# A minibinder for the RRM domain of U2 small nuclear ribonucleoprotein B''

A methionine on an exposed helix lies at the centre of this site on the RRM domain of human U2 small nuclear ribonucleoprotein B'', a spliceosomal protein. Other methionines sit beside it, bordered by glutamates, amide side chains and hydrophobic loop residues.

Target sequence: YILFLNNLPEETNEMMLSMLFNQFPGFKEVRLVPGRHDIAFVEFENDGQAGAARDALQGFKITPSHAMKITYAKK

The binder has 73 residues and meets the site with two helices joined by a loop.

Starting binder sequence: SNAGMTLEQQRERAREEVRNARKTLRVNKRRVKRMLAKGTLSGLQIAFGKQILVHNKRTLREDQAHLAFLMRQ

Each verdict on binding rests on how an interface is rated in a predicted structure, so neither structures nor outcomes are measured. Every mutant is made from, and compared with, the best design so far, called the parent.

## 1. V32F and M35Y

In the binder's first helix, Val32 only grazes target Met19, while Met35 rests against target Met15 and Met16. With both mutations, the modelled interface improves greatly, and this mutant becomes the parent.

The binder shifts its pose. Phe32 lies against target Met15 and Met19, and Tyr35 touches Met15 while hydrogen bonding to target Glu14. Binder Asn28 also gains a hydrogen bond to target Asn22. Aromatic rings pair well with methionine, which may explain the gain, though neither mutation can be credited alone.

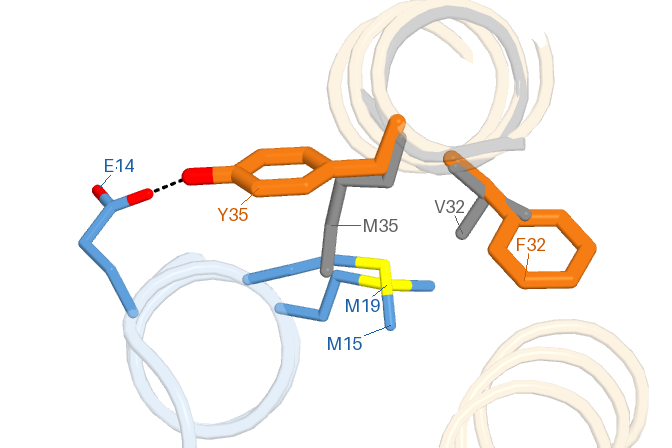
V32F and M35Y near target Glu14, Met15 and Met19, with the old binder laid onto the new pose, old side chains gray, new ones orange and target residues blue. In every panel, a dashed line is a polar contact in that particular model; only those that persist from model to model count as bonds in the text.

## 2. T24Q

Binder Thr24, in the first helix, sits against target Gln23. Glutamine here makes the design much less likely to bind, by the model.

Gln24 hydrogen bonds to the backbone of target Asn22 and Gln23, but binder Asn20 loses its own bond to the Gln23 backbone. The longer side chain may crowd a spot better suited to a compact one.

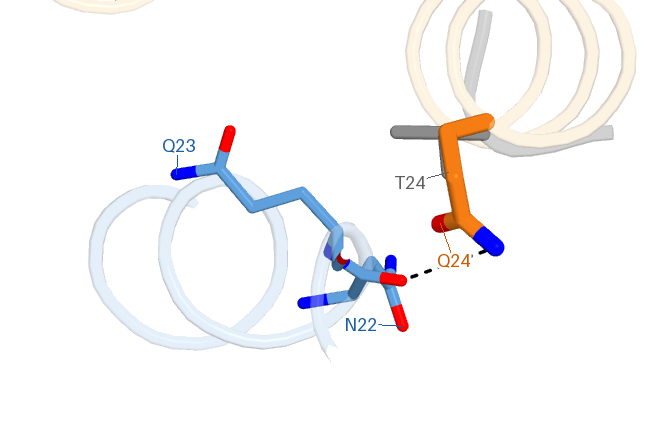
T24Q beside target Asn22 and Gln23.

## 3. F48W

From the second helix, binder Phe48 contacts target Met16, Phe60 and Ile62. The modelled interface deteriorates sharply with tryptophan.

Trp48 keeps those partners, reaches target Leu20 and hydrogen bonds to the Met16 backbone. The contacts do not explain the loss, although the larger ring may fit this hydrophobic patch awkwardly.

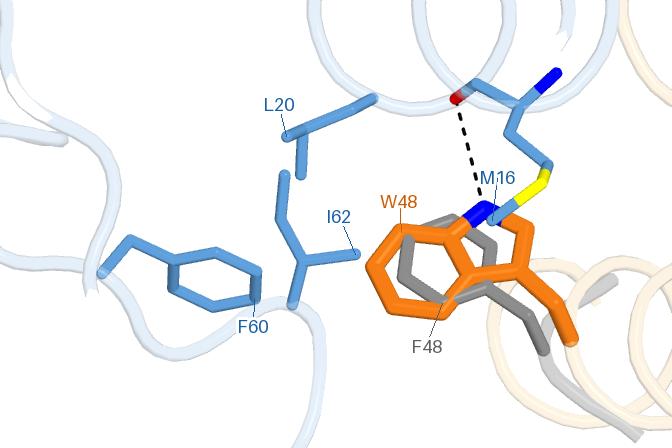
F48W among target Met16, Leu20, Phe60 and Ile62.

## 4. T24L and G49V

Binder Thr24 touches target Gln23, and Gly49, in the second helix, is just within reach of target Met19. By the model, the double mutant is far less likely to bind.

No reliable placement of the binder emerges, so new contacts cannot be assigned. Added bulk at either position could obstruct the approach to the target helix.

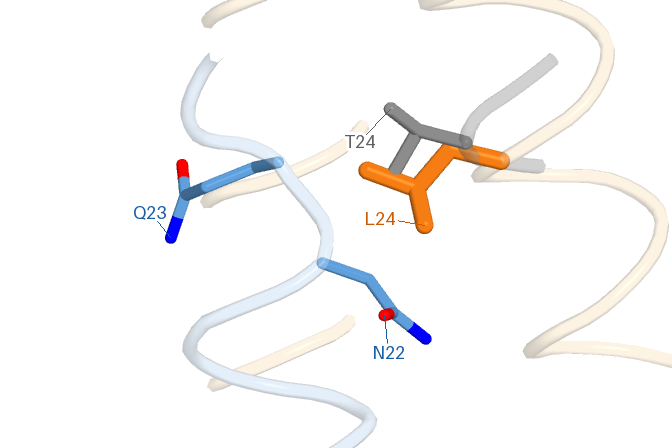
T24L with target Asn22 and Gln23.

## 5. V27I

Val27, in the binder's first helix, has only marginal contact with target Asn22. Isoleucine leaves the modelled interface essentially unchanged, and the parent stays.

Ile27 is similarly peripheral, so its extra methyl group probably finds little to cover.

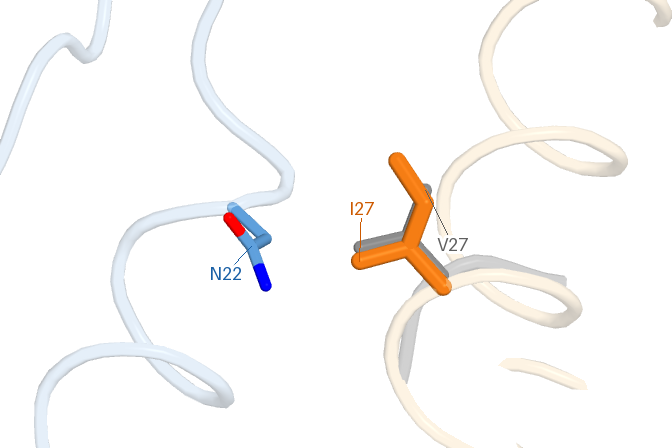
V27I near target Asn22.

## 6. Y35L and L41Y

Binder Tyr35 hydrogen bonds to target Glu14, and both it and the binder's loop residue Leu41 touch target Met15. Exchanging their side chains makes the modelled interface deteriorate severely.

Leu35 contacts target Met15 and Met16 but cannot bond to Glu14, while Tyr41 stays on Met15. Binder Arg31 and Phe32 both lose touch with Met15. Removing the tyrosine at position 35 is a plausible cause, but the two effects are not separated here.

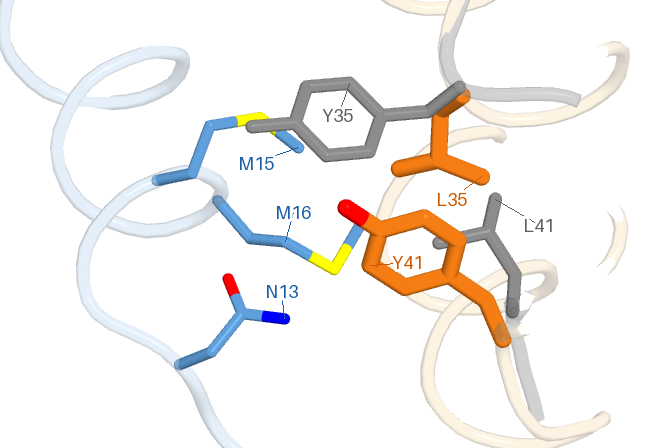
Y35L and L41Y near target Asn13, Met15 and Met16, with the old binder laid onto the new pose.

## 7. N20F

Binder Asn20, in the first helix, hydrogen bonds to the backbone of target Gln23. The phenylalanine mutant is more likely to bind, by the model, and takes over as parent.

Phe20 spreads across target Gln23, Phe24 and Pro25, and binder Asn56 gains a hydrogen bond to Gln23. Covering this largely nonpolar surface beyond the target helix seems to be worth more than the original backbone bond.

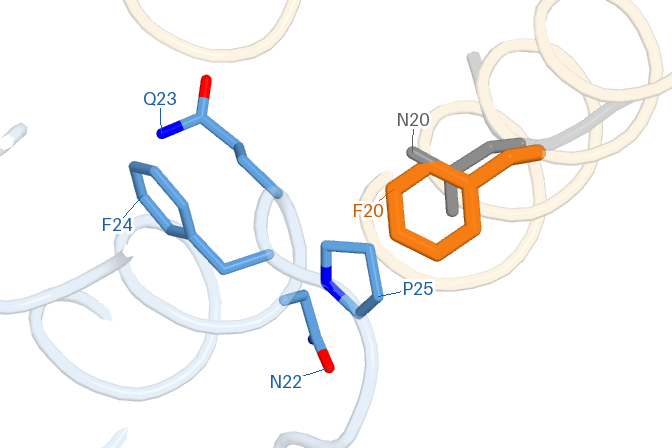
N20F beside target Asn22, Gln23, Phe24 and Pro25.

## 8. F20H and F48I

Binder Phe20 covers target Gln23, Phe24 and Pro25, while Phe48 meets target Met16, Phe60 and Ile62. When both are replaced, the modelled interface deteriorates greatly.

His20 bonds to the Gln23 backbone but leaves Phe24, and Ile48 falls short of Phe60. Target Glu14 also loses its salt bridge with binder Arg31 and its hydrogen bond with Tyr35. Thinner packing at both mutated sites may contribute.

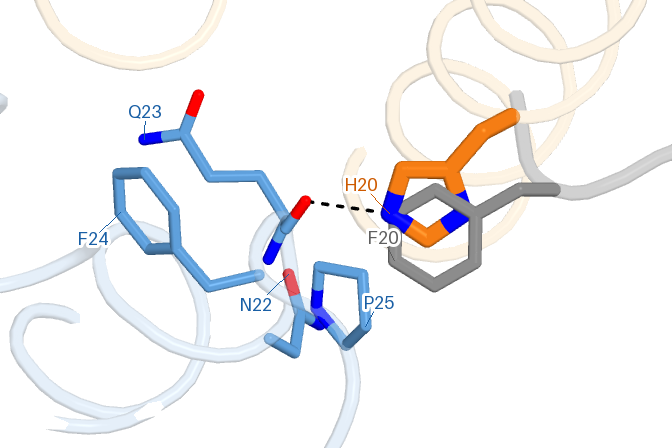
F20H with target Asn22, Gln23, Phe24 and Pro25.

## 9. T24N and F48V

In this parent, binder Thr24 touches target Gln23 and hydrogen bonds to the Asn22 backbone, while Phe48 spans target Met16, Phe60 and Ile62. The model rates the double mutant as much less likely to bind.

Asn24 bonds to target Asn22 and the Gln23 backbone, but Val48 retains only Met16. Binder Asn28, Arg31 and Asn56 lose polar contacts too. Valine is probably too short for its patch, though T24N may share the cost.

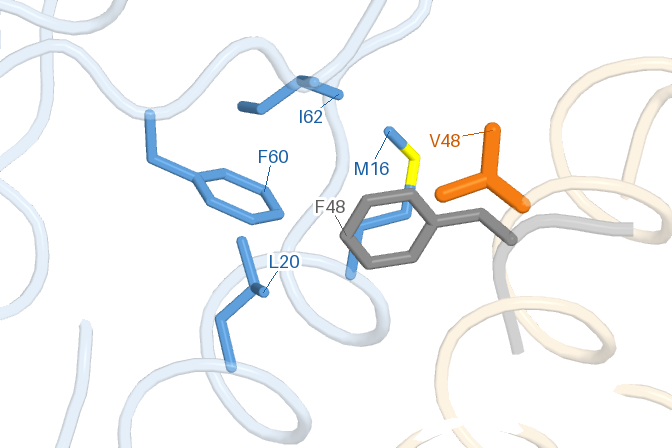
F48V among target Met16, Leu20, Phe60 and Ile62.

## 10. S42T

Ser42, in the binder's loop, makes no consistent contact with the target in this parent. The modelled interface holds about level with threonine, and the mutation is not kept.

Thr42 finds no lasting partner either, which probably explains the indifference.

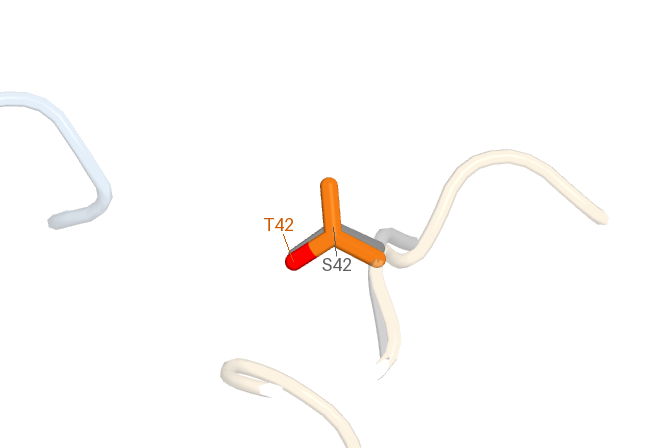
S42T, with no target residue close enough to be drawn.

## 11. N28Y

Binder Asn28, in the first helix, nestles against target Met19 and hydrogen bonds to its backbone and to target Asn22. Tyrosine makes binding far less likely, by the model.

The pose changes, with Tyr28 lying on target Gln23 and binder Arg31 losing its salt bridge to Glu14. The ring apparently cannot fit where the small amide holds the two helices together.

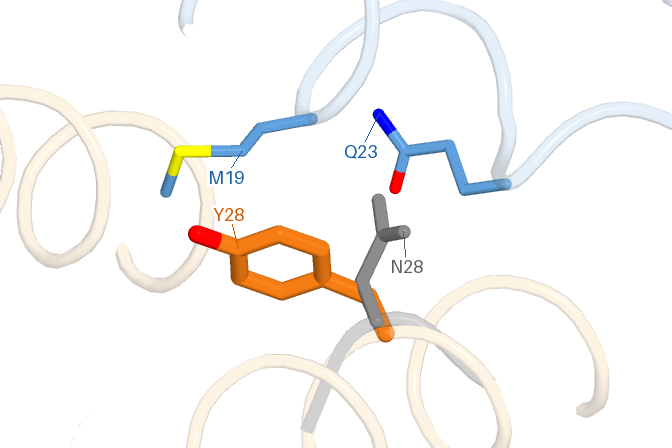
N28Y near target Met19 and Gln23, with the old binder laid onto the new pose.

## 12. F20H

Binder Phe20, which lies over target Gln23, Phe24 and Pro25, now changes to histidine alone. The modelled interface deteriorates.

His20 touches only Pro25, suggesting that a smaller, more polar ring covers this surface poorly. The loss is milder than in mutant 8, so F48I probably adds harm there.

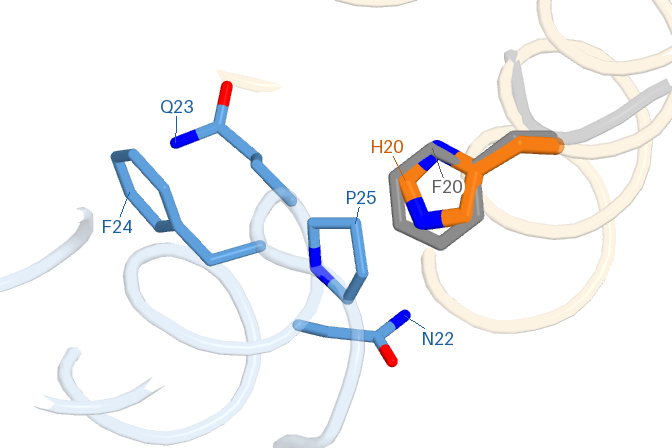
F20H beside target Asn22, Gln23, Phe24 and Pro25.

## 13. F32L

Binder Phe32 rests on target Met15 and Met19. With leucine, the design is slightly less likely to bind, by the model.

Leu32 reaches both methionines, although binder Arg31 loses its salt bridge to target Glu14. A sizeable hydrophobic side chain seems to do most of the job, with a small advantage for the ring.

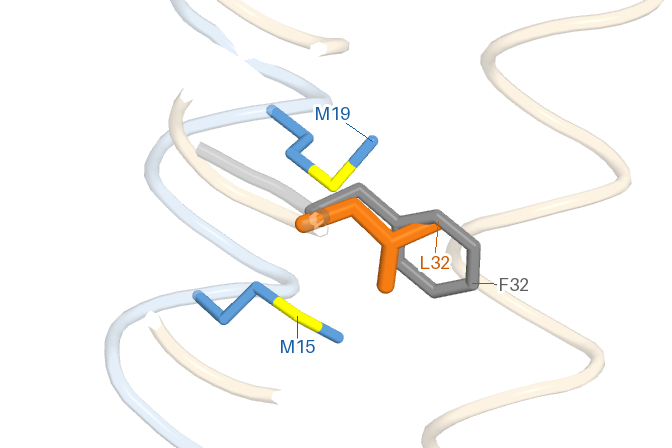
F32L against target Met15 and Met19.

## 14. Y35V

Binder Tyr35 lies along target Glu14 and Met15, hydrogen bonding to the glutamate. On changing it to valine, the modelled interface deteriorates steeply.

Val35 keeps only Met15, and the salt bridge from binder Arg31 to Glu14 disappears. In agreement with mutant 6, tyrosine's reach and hydroxyl group appear important where the methionine patch meets a charged edge.

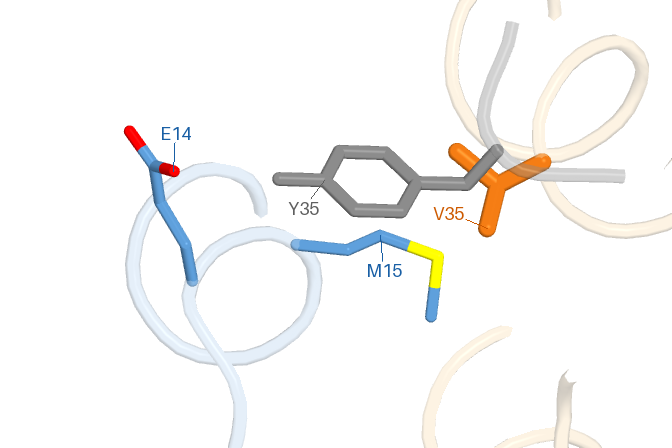
Y35V near target Glu14 and Met15.

## 15. F20Y

This mutation adds a hydroxyl to binder Phe20, the ring covering target Gln23, Phe24 and Pro25. By the model, the mutant is less likely to bind.

Tyr20 hydrogen bonds to the backbone of target Asn22 and Phe24 but packs only against Pro25. As with histidine, a polar group seems to draw the ring away from its broad contact, and the new bonds do not compensate.

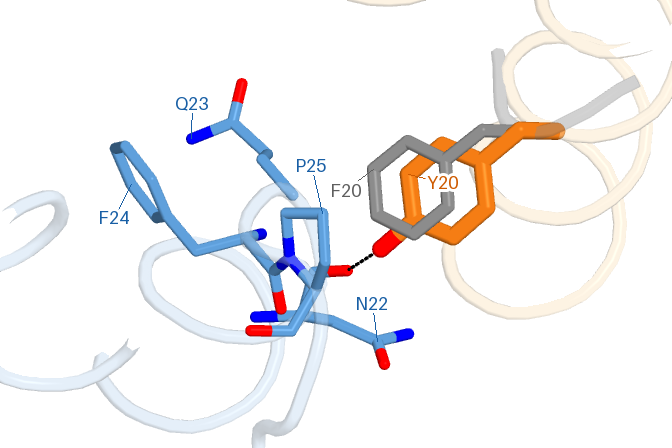
F20Y beside target Asn22, Gln23, Phe24 and Pro25.

## 16. H55T

His55, in the binder's second helix, merely brushes target Gln23 in this parent. The modelled interface improves slightly with threonine, and the mutation is kept.

Thr55 has equally little contact with Gln23, so the contacts leave this small gain unexplained.

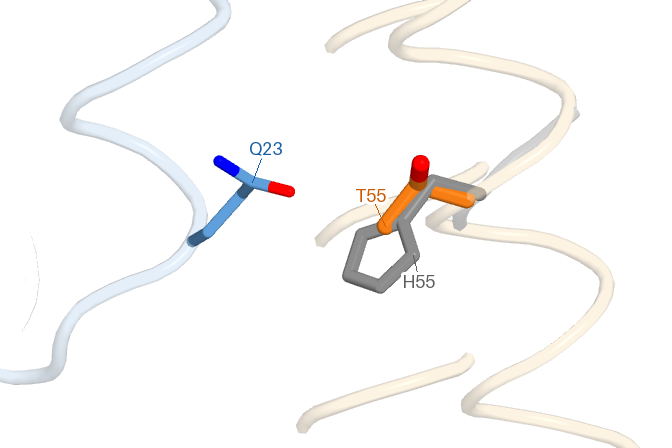
H55T near target Gln23.

## The best design

Mutant 16 is the best overall, carrying N20F, V32F, M35Y and H55T. Its interface is confidently predicted, and by the model it is far more likely to bind than the starting design.

Final binder sequence: SNAGMTLEQQRERAREEVRFARKTLRVNKRRFKRYLAKGTLSGLQIAFGKQILVTNKRTLREDQAHLAFLMRQ

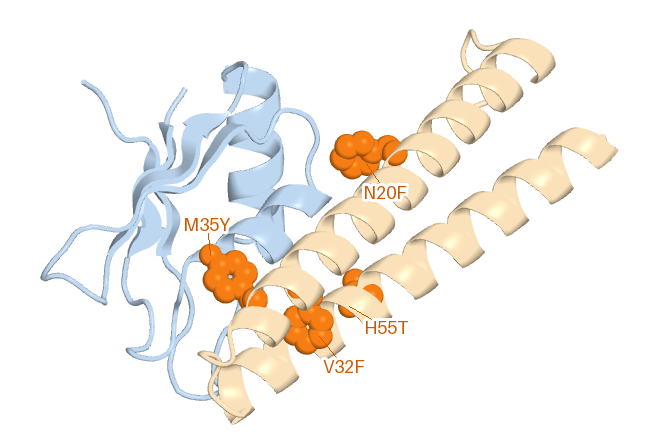
The whole final complex, with the target pale blue, the binder pale orange and the side chains that differ from the start as orange spheres.

## What this target wants from a binder

The predictions favor hydrophobic cover for the target's methionines. Phenylalanine at binder position 32 spans target Met15 and Met19, with leucine a little behind. Phenylalanine at 48 links target Met16 to Phe60 and Ile62; tryptophan fares much worse, as do double mutants containing isoleucine or valine. At position 20, phenylalanine suits the surface around target Phe24 and Pro25 better than asparagine, histidine or tyrosine.

They also favor well-placed polar groups: binder Tyr35 and Arg31 facing target Glu14, and compact Thr24 and Asn28 bonding to the target's backbone. Binder Gln45 and Asn56 add hydrogen bonds, though neither is tested by mutation. Conservative changes at positions 27 and 42 matter little.

The changes to avoid, by the model, are added bulk at binder positions 24 and 28, a short aliphatic residue at 35, and polar rings at 20. A new hydrogen bond is no guarantee of progress, since T24Q, F48W and F20Y all form such bonds while the modelled interface deteriorates.